Designing an antibody Fv against an SMI1/KNR4 family protein

The target is an SMI1/KNR4 family protein from Gammaproteobacteria, possibly a single domain of it: MSWIDQVTFDNKEEPLTEAELEHAKGFLAKPLTENEIEALEDLCRVTGEIDFRSWELPDYILPNEYIDLLKYSRSGLLRKGEREFGFFGIEEIRDYYLRYMFPEYQPGAIPIGFNGGGVFYAYDLRNIELGAPIIAVSSGALDWEDSIVLGRTLEEVFSKKTNIEDEM

The starting Fv, with VH and VL each numbered sequentially: VH: EVQLQQSGPELVRPGASMKISCKASGYDFTRDEMNWVKQSHGKNLEWIGLINPYSGITSYNQKFKGKATLTVDKSSSTAYMELLSLTSEDSAVYYCARDPFFESFFILFDYWGQGTTLTVSS VL: QAVVTQESALTTSPGETVTLTCRSSTGAIGPIILPNWVQEKPDHLFTGLIGGLDKRVPGVPARFSGSLIGDKAALTITGAQTEDEAIYFCALWFGMLSVFGGGTKLTVL

This is the structural model for those sequences.
């Protein structure tokens, strides 16, 4: 990953091991746990009726470039100029995916990090055979129509150094 | 019993930086998120940001990006906020406040520190 | 940019029921807007009261309850007491961002 040498990398952690990656297979498709169900039930009492038990939880496969990033550091903060990306460890992805109700509001988007100001970086996995572009979406307004494409790869995303919020 | 104990009041000169501490006890520090809040004019609250002590992931109010830096020390169960390039407008009372977020998505700010008064004198 | 609006002041009497409200300028836009209520008593004493719809923080008296009334969050004190004289802040969570309202000063006479 030569592009990683072109960015400032903070909070470098131990790499994710091959055993940990193997253990995490299918993590987005796992059935909802009792704790996850309880949290979603409480949320639906506040926000109105959402039938989260009917959600399809597809077995989305993260792009190899992200797996390679996790093998470099299990989490961390990348910066290039004004462009920031605090990327999630693999266990945190499912937590943000469910907590922000991506299966309901933006199916096919998989959150992989934050910009430090309330904007998600996410993979668009709706048409994996055509690629897995990285998008920016506001964490307070998940919507495909208001999302923007940042690039086709992490390398392309970090070919720029502008604040991603200026592009939204 | 959940307790958040903040460092004492500070009097600093303009242009300096300073770090406020918030020591947590009575719960697993890494399971819950920690917020920082500014109270100006004795009334108004402004959310500064939050930090997840487990992952180190932060989220900031845009107004405070570049002004505040949030960190944690897991081994001492202590959260920190560093304020940079202080001016008289930074004079306020600052609080840490817990989200029991890992166990409940929905409860924020359940327990608060006692506050740290910062005075920036010219 | 969200603005959270609360009544600036309300007056009630011991034994009365009073309702405080909290509203976002952005309404229901976004996946989650979670109302939380915080009490400030004199000498900067802050405590959480209610999170989510109606979840009381442990130790909060049962006279405090939370609800939604249309697009507004509401805090109801049923049988107000003199010690309830305080400033009540609403905080709304907008996906890893939180915004406080201006606070409601409750006077109990």
């Amino acid at each position: 990953m030569s592009w990683i040498d072109q960015v400032t990398f903070d909070n470098k952690e131990e790499p994710l091991t091959e055993a940990e990656l193997e253990h995490a297979k299918g993590f987005l498709a796992k059935p909802l746990t009792e704790n996850e169900i309880e949290a979603l039930e409480d949320l639906c009492r506040v926000t109105g009726e959402i039938d989260f038990r009917s959600w399809e939880l597809p077995d989305y496969i993260l792009p190899n470039e992200y797996i390679d990033l996790l093998k470099y550091s299990r989490s961390g903060l990348l910066r290039k100029g004004e462009r920031e990306f605090g990327f999630f460890g693999i266990e945190e992805i499912r937590d943000y995916y469910l907590r922000y109700m991506f299966p309901e509001y933006q199916p096919g988007a998989i959150p992989i990090g934050f910009n430090g100001g309330g904007v998600f970086y996410a993979y668009d996995l709706r048409n994996i055979e055509l690629g897995a572009p990285i998008i920016a979406v506001s964490s307070g307004a998940l919507d495909w129509e208001d999302s923007i494409v940042l690039g086709r790869t992490l390398e392309e995303v970090f070919s720029k150094k502008t604040n991603i919020e200026d592009e939204m | 019993e959940v307790q958040l104990q903040q460092s004492g009041p500070e009097l600093v000169r303009p242009g300096a930086s300073m770090k406020i501490s918030c020591k947590a006890s009575g719960y697993d520090f890494t399971r819950d998120e920690m917020n920082w809040v500014k109270q100006s004019h004795g009334k108004n609250l402004e959310w500064i940001g939050l930090i997840n002590p487990y992952s180190g992931i932060t989220s900031y109010n845009q107004k405070f990006k570049g002004k505040a830096t949030l960190t944690v020390d897991k081994s001492s169960s202590t959260a920190y906020m560093e304020l940079l390039s202080l001016t008289s407008e930074d004079s306020a009372v600052y609080y840490c406040a817990r989200d029991p977020f890992f166990e409940s998505f929905f409860i924020l700010f359940d327990y608060w520190g006692q506050g740290t008064t910062l005075t920036v004198s010219s | 940019q969200a603005v959270v609006t609360q009544e600036s002041a309300l007056t009630t009497s011991p034994g009365e029921t009073v309702t405080l409200t909290c509203r976002s300028s952005t309404g229901a836009i976004g996946p989650i807007i979670l109302p939380n209520w915080v009490q400030e008593k004199p000498d900067h004493l802050f405590t959480g009261l209610i999170g989510g719809l109606d979840k009381r923080v442990p130790g909060v008296p049962a006279r405090f309850s939370g609800s939604l009334i249309g697009d507004k969050a509401a805090l109801t004190i049923t049988g107000a007491q003199t010690e309830d004289e305080a400033i009540y802040f609403c905080a709304l969570w907008f996906g890893m961002l939180s915004v406080f309202g201006g606070g409601t000063k409750l006077t109990v006479l």

Every structure and effect described here is a computed prediction, and none has been checked by experiment.

1. What happens with VH p.Phe105Tyr + VL p.Ile32Arg, in CDR-H3 and CDR-L1? The predicted effect is strongly positive, and this design becomes the current lead. The starting Fv has no reliable placement on the target. Now VH Tyr105 rests against the target's helical Ala39, Leu98 and Arg99, with a backbone hydrogen bond to Arg99. VL Arg32 lies against target Tyr105 and hydrogen-bonds to the backbone of Leu142. Both replacements add hydrogen-bonding groups, but neither can be credited alone.

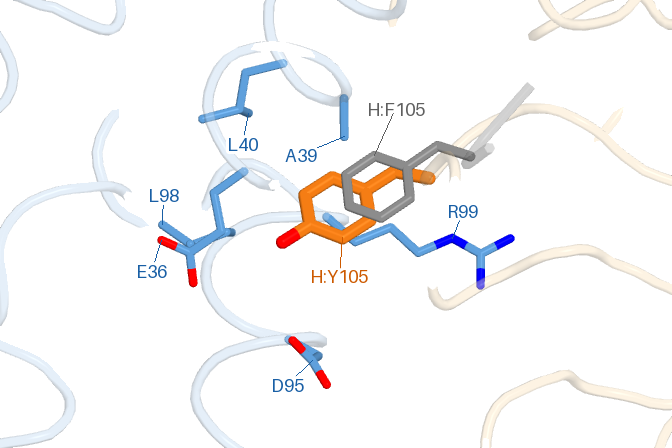
VH p.Phe105Tyr near target Ala39, Asp95, Leu98 and Arg99, with the old side chain gray, the new one orange and target residues blue. In every panel, a dashed line is a polar contact in that particular model; only those that persist from model to model count as bonds in the text.

2. Does VH p.Phe102Leu, a smaller hydrophobe in CDR-H3, make a difference? The predicted effect is neutral, so the current lead stays. Phenylalanine has no consistent partner here, whereas leucine meets target Asp95. Elsewhere, VL Lys55 loses its salt bridge to target Glu38. A nonpolar group probably gains little beside a carboxylate.

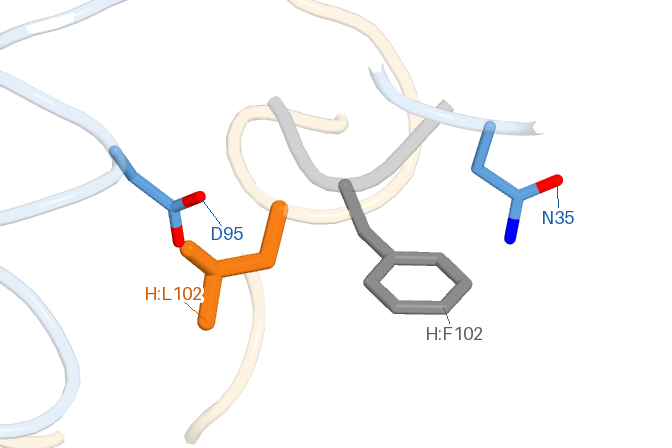
VH p.Phe102Leu with target Asn35 and Asp95.

3. What about VL p.Met96Leu in CDR-L3? The predicted effect is large and positive, and leucine is carried forward. Methionine touches target Tyr100 and Phe114, with a backbone hydrogen bond to Tyr100. Leucine keeps both neighbors, adds Gly118, Phe120 and Ser139, and bonds through its backbone to Ser139 instead. Its branched, less flexible shape may fit this aromatic patch better. Hydrogen bonds also appear from VH Tyr54 to target Glu91, VH Ser59 to target Gly117 and VL Gly95 to target Tyr100, although the VL Lys55 bridge to Glu38 goes.

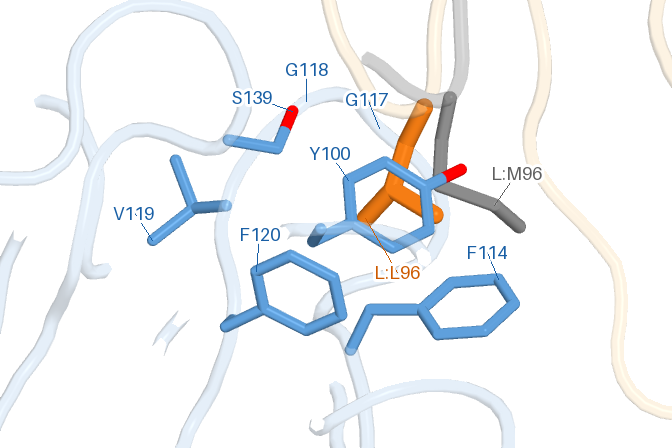
VL p.Met96Leu with target Tyr100, Phe114, Gly118, Phe120 and Ser139.

4. How does the same loop respond to VL p.Trp93Glu + p.Gly95His? The predicted effect is strongly negative, and the pair is dropped. In the current lead, VL Trp93 leans on target Arg99 and Tyr100, and the VL Gly95 backbone bonds to Tyr100. Afterward, the Fv cannot be placed with confidence. Trading a broad ring for a charge could be responsible, as could putting a side chain where glycine has none.

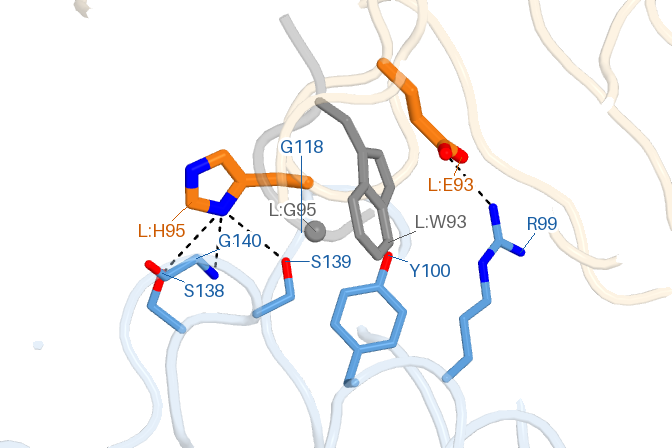
VL p.Trp93Glu + p.Gly95His with target Arg99, Tyr100 and Ser139.

5. What follows from VL p.Arg32Met, which keeps a long side chain but removes its charge? A negative effect is predicted, so arginine stays. Methionine still lies against target Tyr105 and also meets Gly140, but the hydrogen bond to the Leu142 backbone disappears. This suggests that arginine's polar tip supplies something that nonpolar contact cannot.

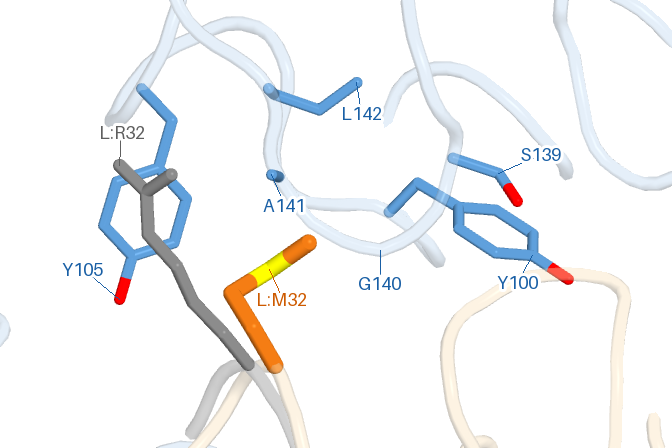
VL p.Arg32Met with target Tyr105, Gly140 and Leu142.

6. Does an added hydroxyl matter in CDR-L3, with VL p.Phe94Tyr? Here the predicted effect is negligible, and phenylalanine remains. Either ring only grazes target Ser139 and Gly140, so the hydroxyl seems to have little to engage. Neighboring VL Trp93 loses contact with target Arg99 at no evident cost.

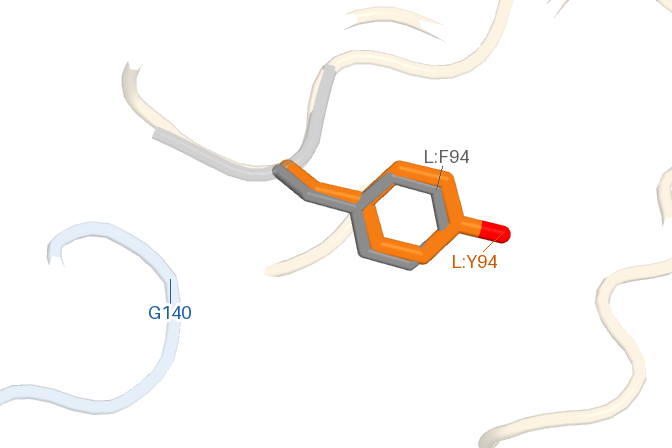
VL p.Phe94Tyr with target Gly140.

7. What does VH p.Ile107Pro do in CDR-H3? The predicted effect is positive, making this the current lead. Isoleucine has no lasting target contact, and proline merely brushes target Arg99. Elsewhere, VH Asp99 gains a salt bridge to target Arg99, VH Phe102 meets target Asp95, and VL Leu53 meets target Arg45. VH Ser55 loses a hydrogen bond to target Glu92, and VL Trp93 leaves target Arg99 and Tyr100. Proline restricts the backbone, so it may help indirectly by shaping the loop.

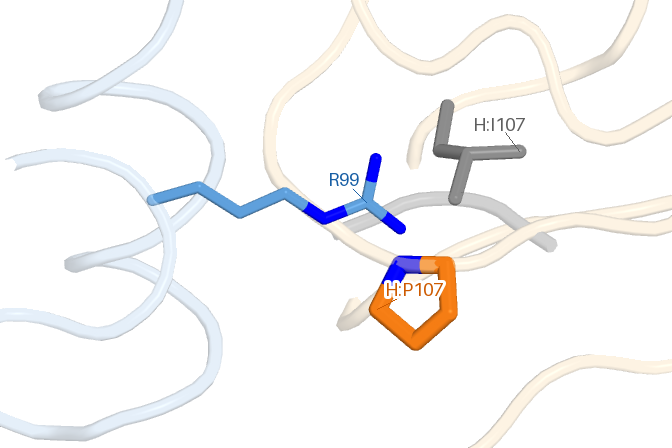
VH p.Ile107Pro with target Arg99.

8. What comes of an extra methyl group in CDR-H2, with VH p.Ser59Thr? The predicted effect is neutral, and serine is kept. In the current lead, serine touches target Phe114. Threonine does too, while reaching Gly116 and Gly117 and hydrogen-bonding to the Gly117 backbone. The contacts do not explain why these additions bring no benefit.

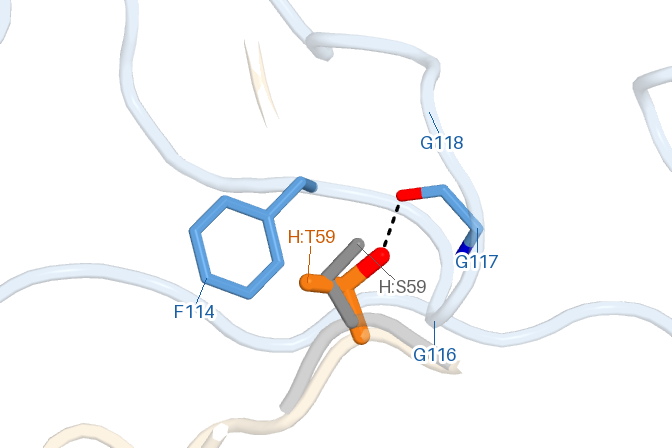
VH p.Ser59Thr with target Phe114, Gly116 and Gly117.

9. And a positive charge in CDR-H3, with VH p.Phe102Arg? The predicted effect is again neutral, leaving the current lead in place. Phenylalanine rests on target Asp95, and arginine adds a salt bridge to that contact, while VL Leu53 parts from target Arg45. The charges match, but pairing them may barely repay the cost of displacing water.

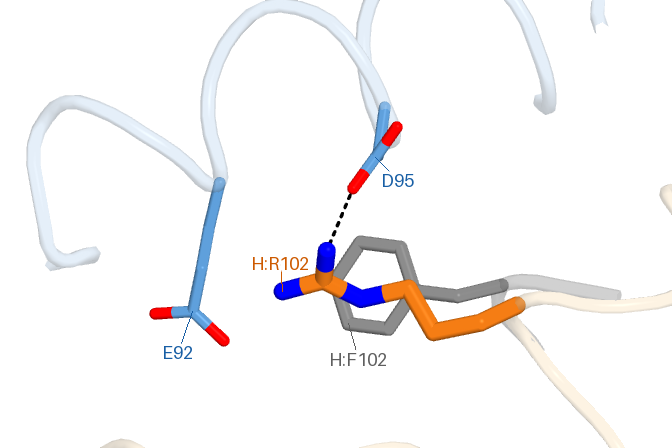
VH p.Phe102Arg with target Glu92 and Asp95.

10. What if two starting residues return, through VH p.Tyr105Phe + VL p.Leu96Met? The predicted effect is negative, and neither is retained. VH Phe105 stays against target Ala39, Leu40, Leu98 and Arg99, but lacks tyrosine's contact with Leu43, hydrogen bond to Asp95 and backbone bond to Arg99. VL Met96 gains target Tyr96 and keeps the backbone bond to Ser139, yet no longer nestles against Gly118, Phe120 or Ser139. VH Glu33 and Ser59 also lose target Tyr96 and Phe114, respectively. Design 3 already favors leucine, so the hydroxyl's own share remains uncertain.

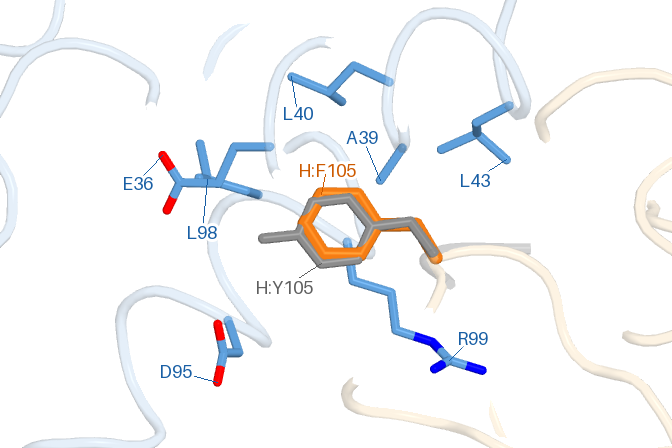
VH p.Tyr105Phe with target Ala39, Leu40, Leu43, Asp95, Leu98 and Arg99.

11. How does CDR-L1 take VL p.Pro31Ser? Essentially no effect is predicted, and proline stays. Proline touches target Thr47 and Tyr105, while serine keeps only Thr47. Neither proline's rigidity nor its contact with that tyrosine appears essential.

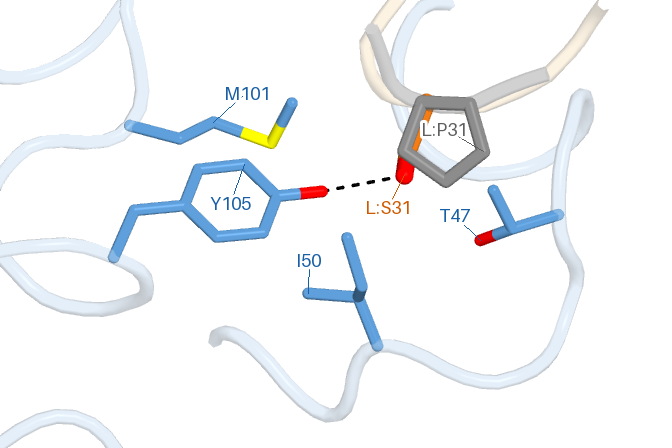
VL p.Pro31Ser with target Thr47 and Tyr105.

12. What about leucines in CDR-H2 and CDR-L1, with VH p.Gly56Leu + VL p.Pro31Leu? Together their predicted effect is neutral, so the current lead holds. VH Leu56 touches target Asn11 but lacks glycine's backbone bond to it. VL Leu31 keeps target Thr47 and exchanges Tyr105 for Leu43, Cys44 and Ile50. VH Ser55 regains its bond to target Glu92, and VL Asp54 meets target Val46. However, VH Tyr105 loses its backbone bond to target Arg99, and VL Leu34 and Leu53 lose target Val46 and Arg45, respectively. Gains and losses may simply cancel.

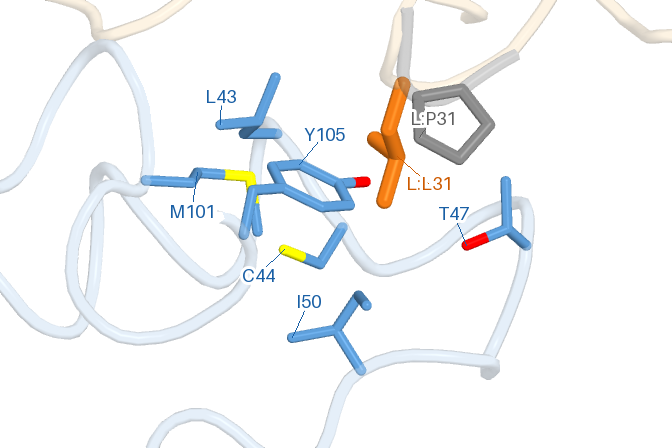
VL p.Pro31Leu with target Leu43, Cys44, Thr47, Ile50 and Tyr105.

13. Does VH p.Phe102Leu behave differently now that VL Leu96 and VH Pro107 are present? Its predicted effect remains neutral, and it is not adopted. Both side chains touch target Asp95, while VL Leu53 loses target Arg45. With phenylalanine, leucine and arginine faring alike, this position seems tolerant.

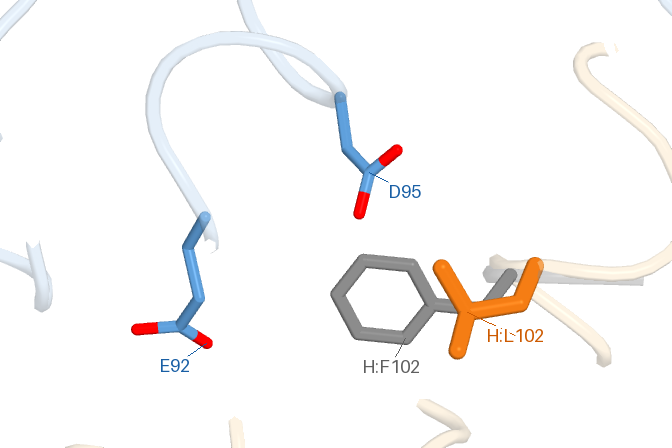
VH p.Phe102Leu with target Glu92 and Asp95.

14. What does the same exchange do farther along CDR-H3, as VH p.Phe106Leu? The predicted effect is negligible, and the current lead stands. Leucine meets target Asp42 and Leu43 just as phenylalanine does, so an aromatic ring appears optional. VH Phe101 gains target Tyr100, while VH Asp99 loses its bridge to target Arg99 and VL Leu53 loses target Arg45.

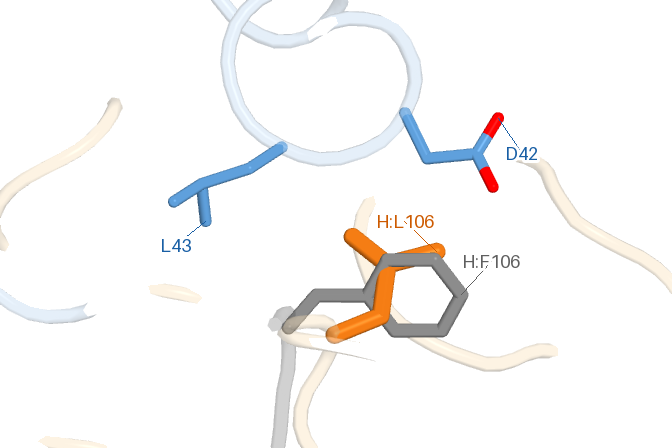
VH p.Phe106Leu with target Asp42 and Leu43.

The best overall is design 7, carrying VH p.Phe105Tyr + p.Ile107Pro and VL p.Ile32Arg + p.Met96Leu. It is predicted to be far better than the start, with a confidently modelled interface.

Its sequence: VH: EVQLQQSGPELVRPGASMKISCKASGYDFTRDEMNWVKQSHGKNLEWIGLINPYSGITSYNQKFKGKATLTVDKSSSTAYMELLSLTSEDSAVYYCARDPFFESYFPLFDYWGQGTTLTVSS VL: QAVVTQESALTTSPGETVTLTCRSSTGAIGPRILPNWVQEKPDHLFTGLIGGLDKRVPGVPARFSGSLIGDKAALTITGAQTEDEAIYFCALWFGLLSVFGGGTKLTVL

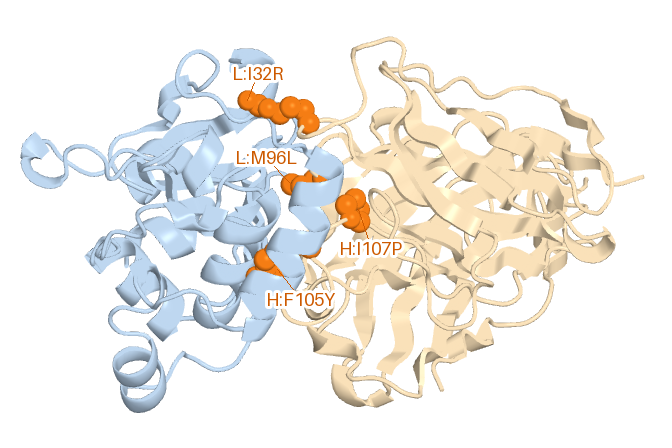
The final complex, with the target pale blue, the binder pale orange and side chains that differ from the start as orange spheres.

So what does this target want from a binder? The predictions most clearly favor leucine at VL 96, against target Tyr100, Phe114 and Phe120, and arginine at VL 32, lying along target Tyr105 and bonding to the Leu142 backbone. They also favor proline at VH 107, probably for loop shape. Tyrosine at VH 105 suits the helical surface around target Ala39, Leu40, Leu43 and Leu98 while bonding to Asp95, though it is never changed alone.

In the model, VH Ile57 and Phe101 add nonpolar contact, and VH Glu33, Asn52 and Tyr54 hydrogen-bond around target Glu91, Glu92 and Tyr96. Salt bridges join VH Lys65, Lys74 and Asp99 to target Glu84, Glu13 and Arg99, and VL Asp54 and Lys55 to target Arg45 and Asp42. None of these binder residues is varied, so their importance is inferred.

The predictions tolerate the replacements tried at VH 59, 102 and 106 and VL 31 and 94, where extra contacts, even a salt bridge, bring no clear gain. They argue against methionine at VL 32 or 96, and against combining glutamate at VL 93 with histidine at VL 95.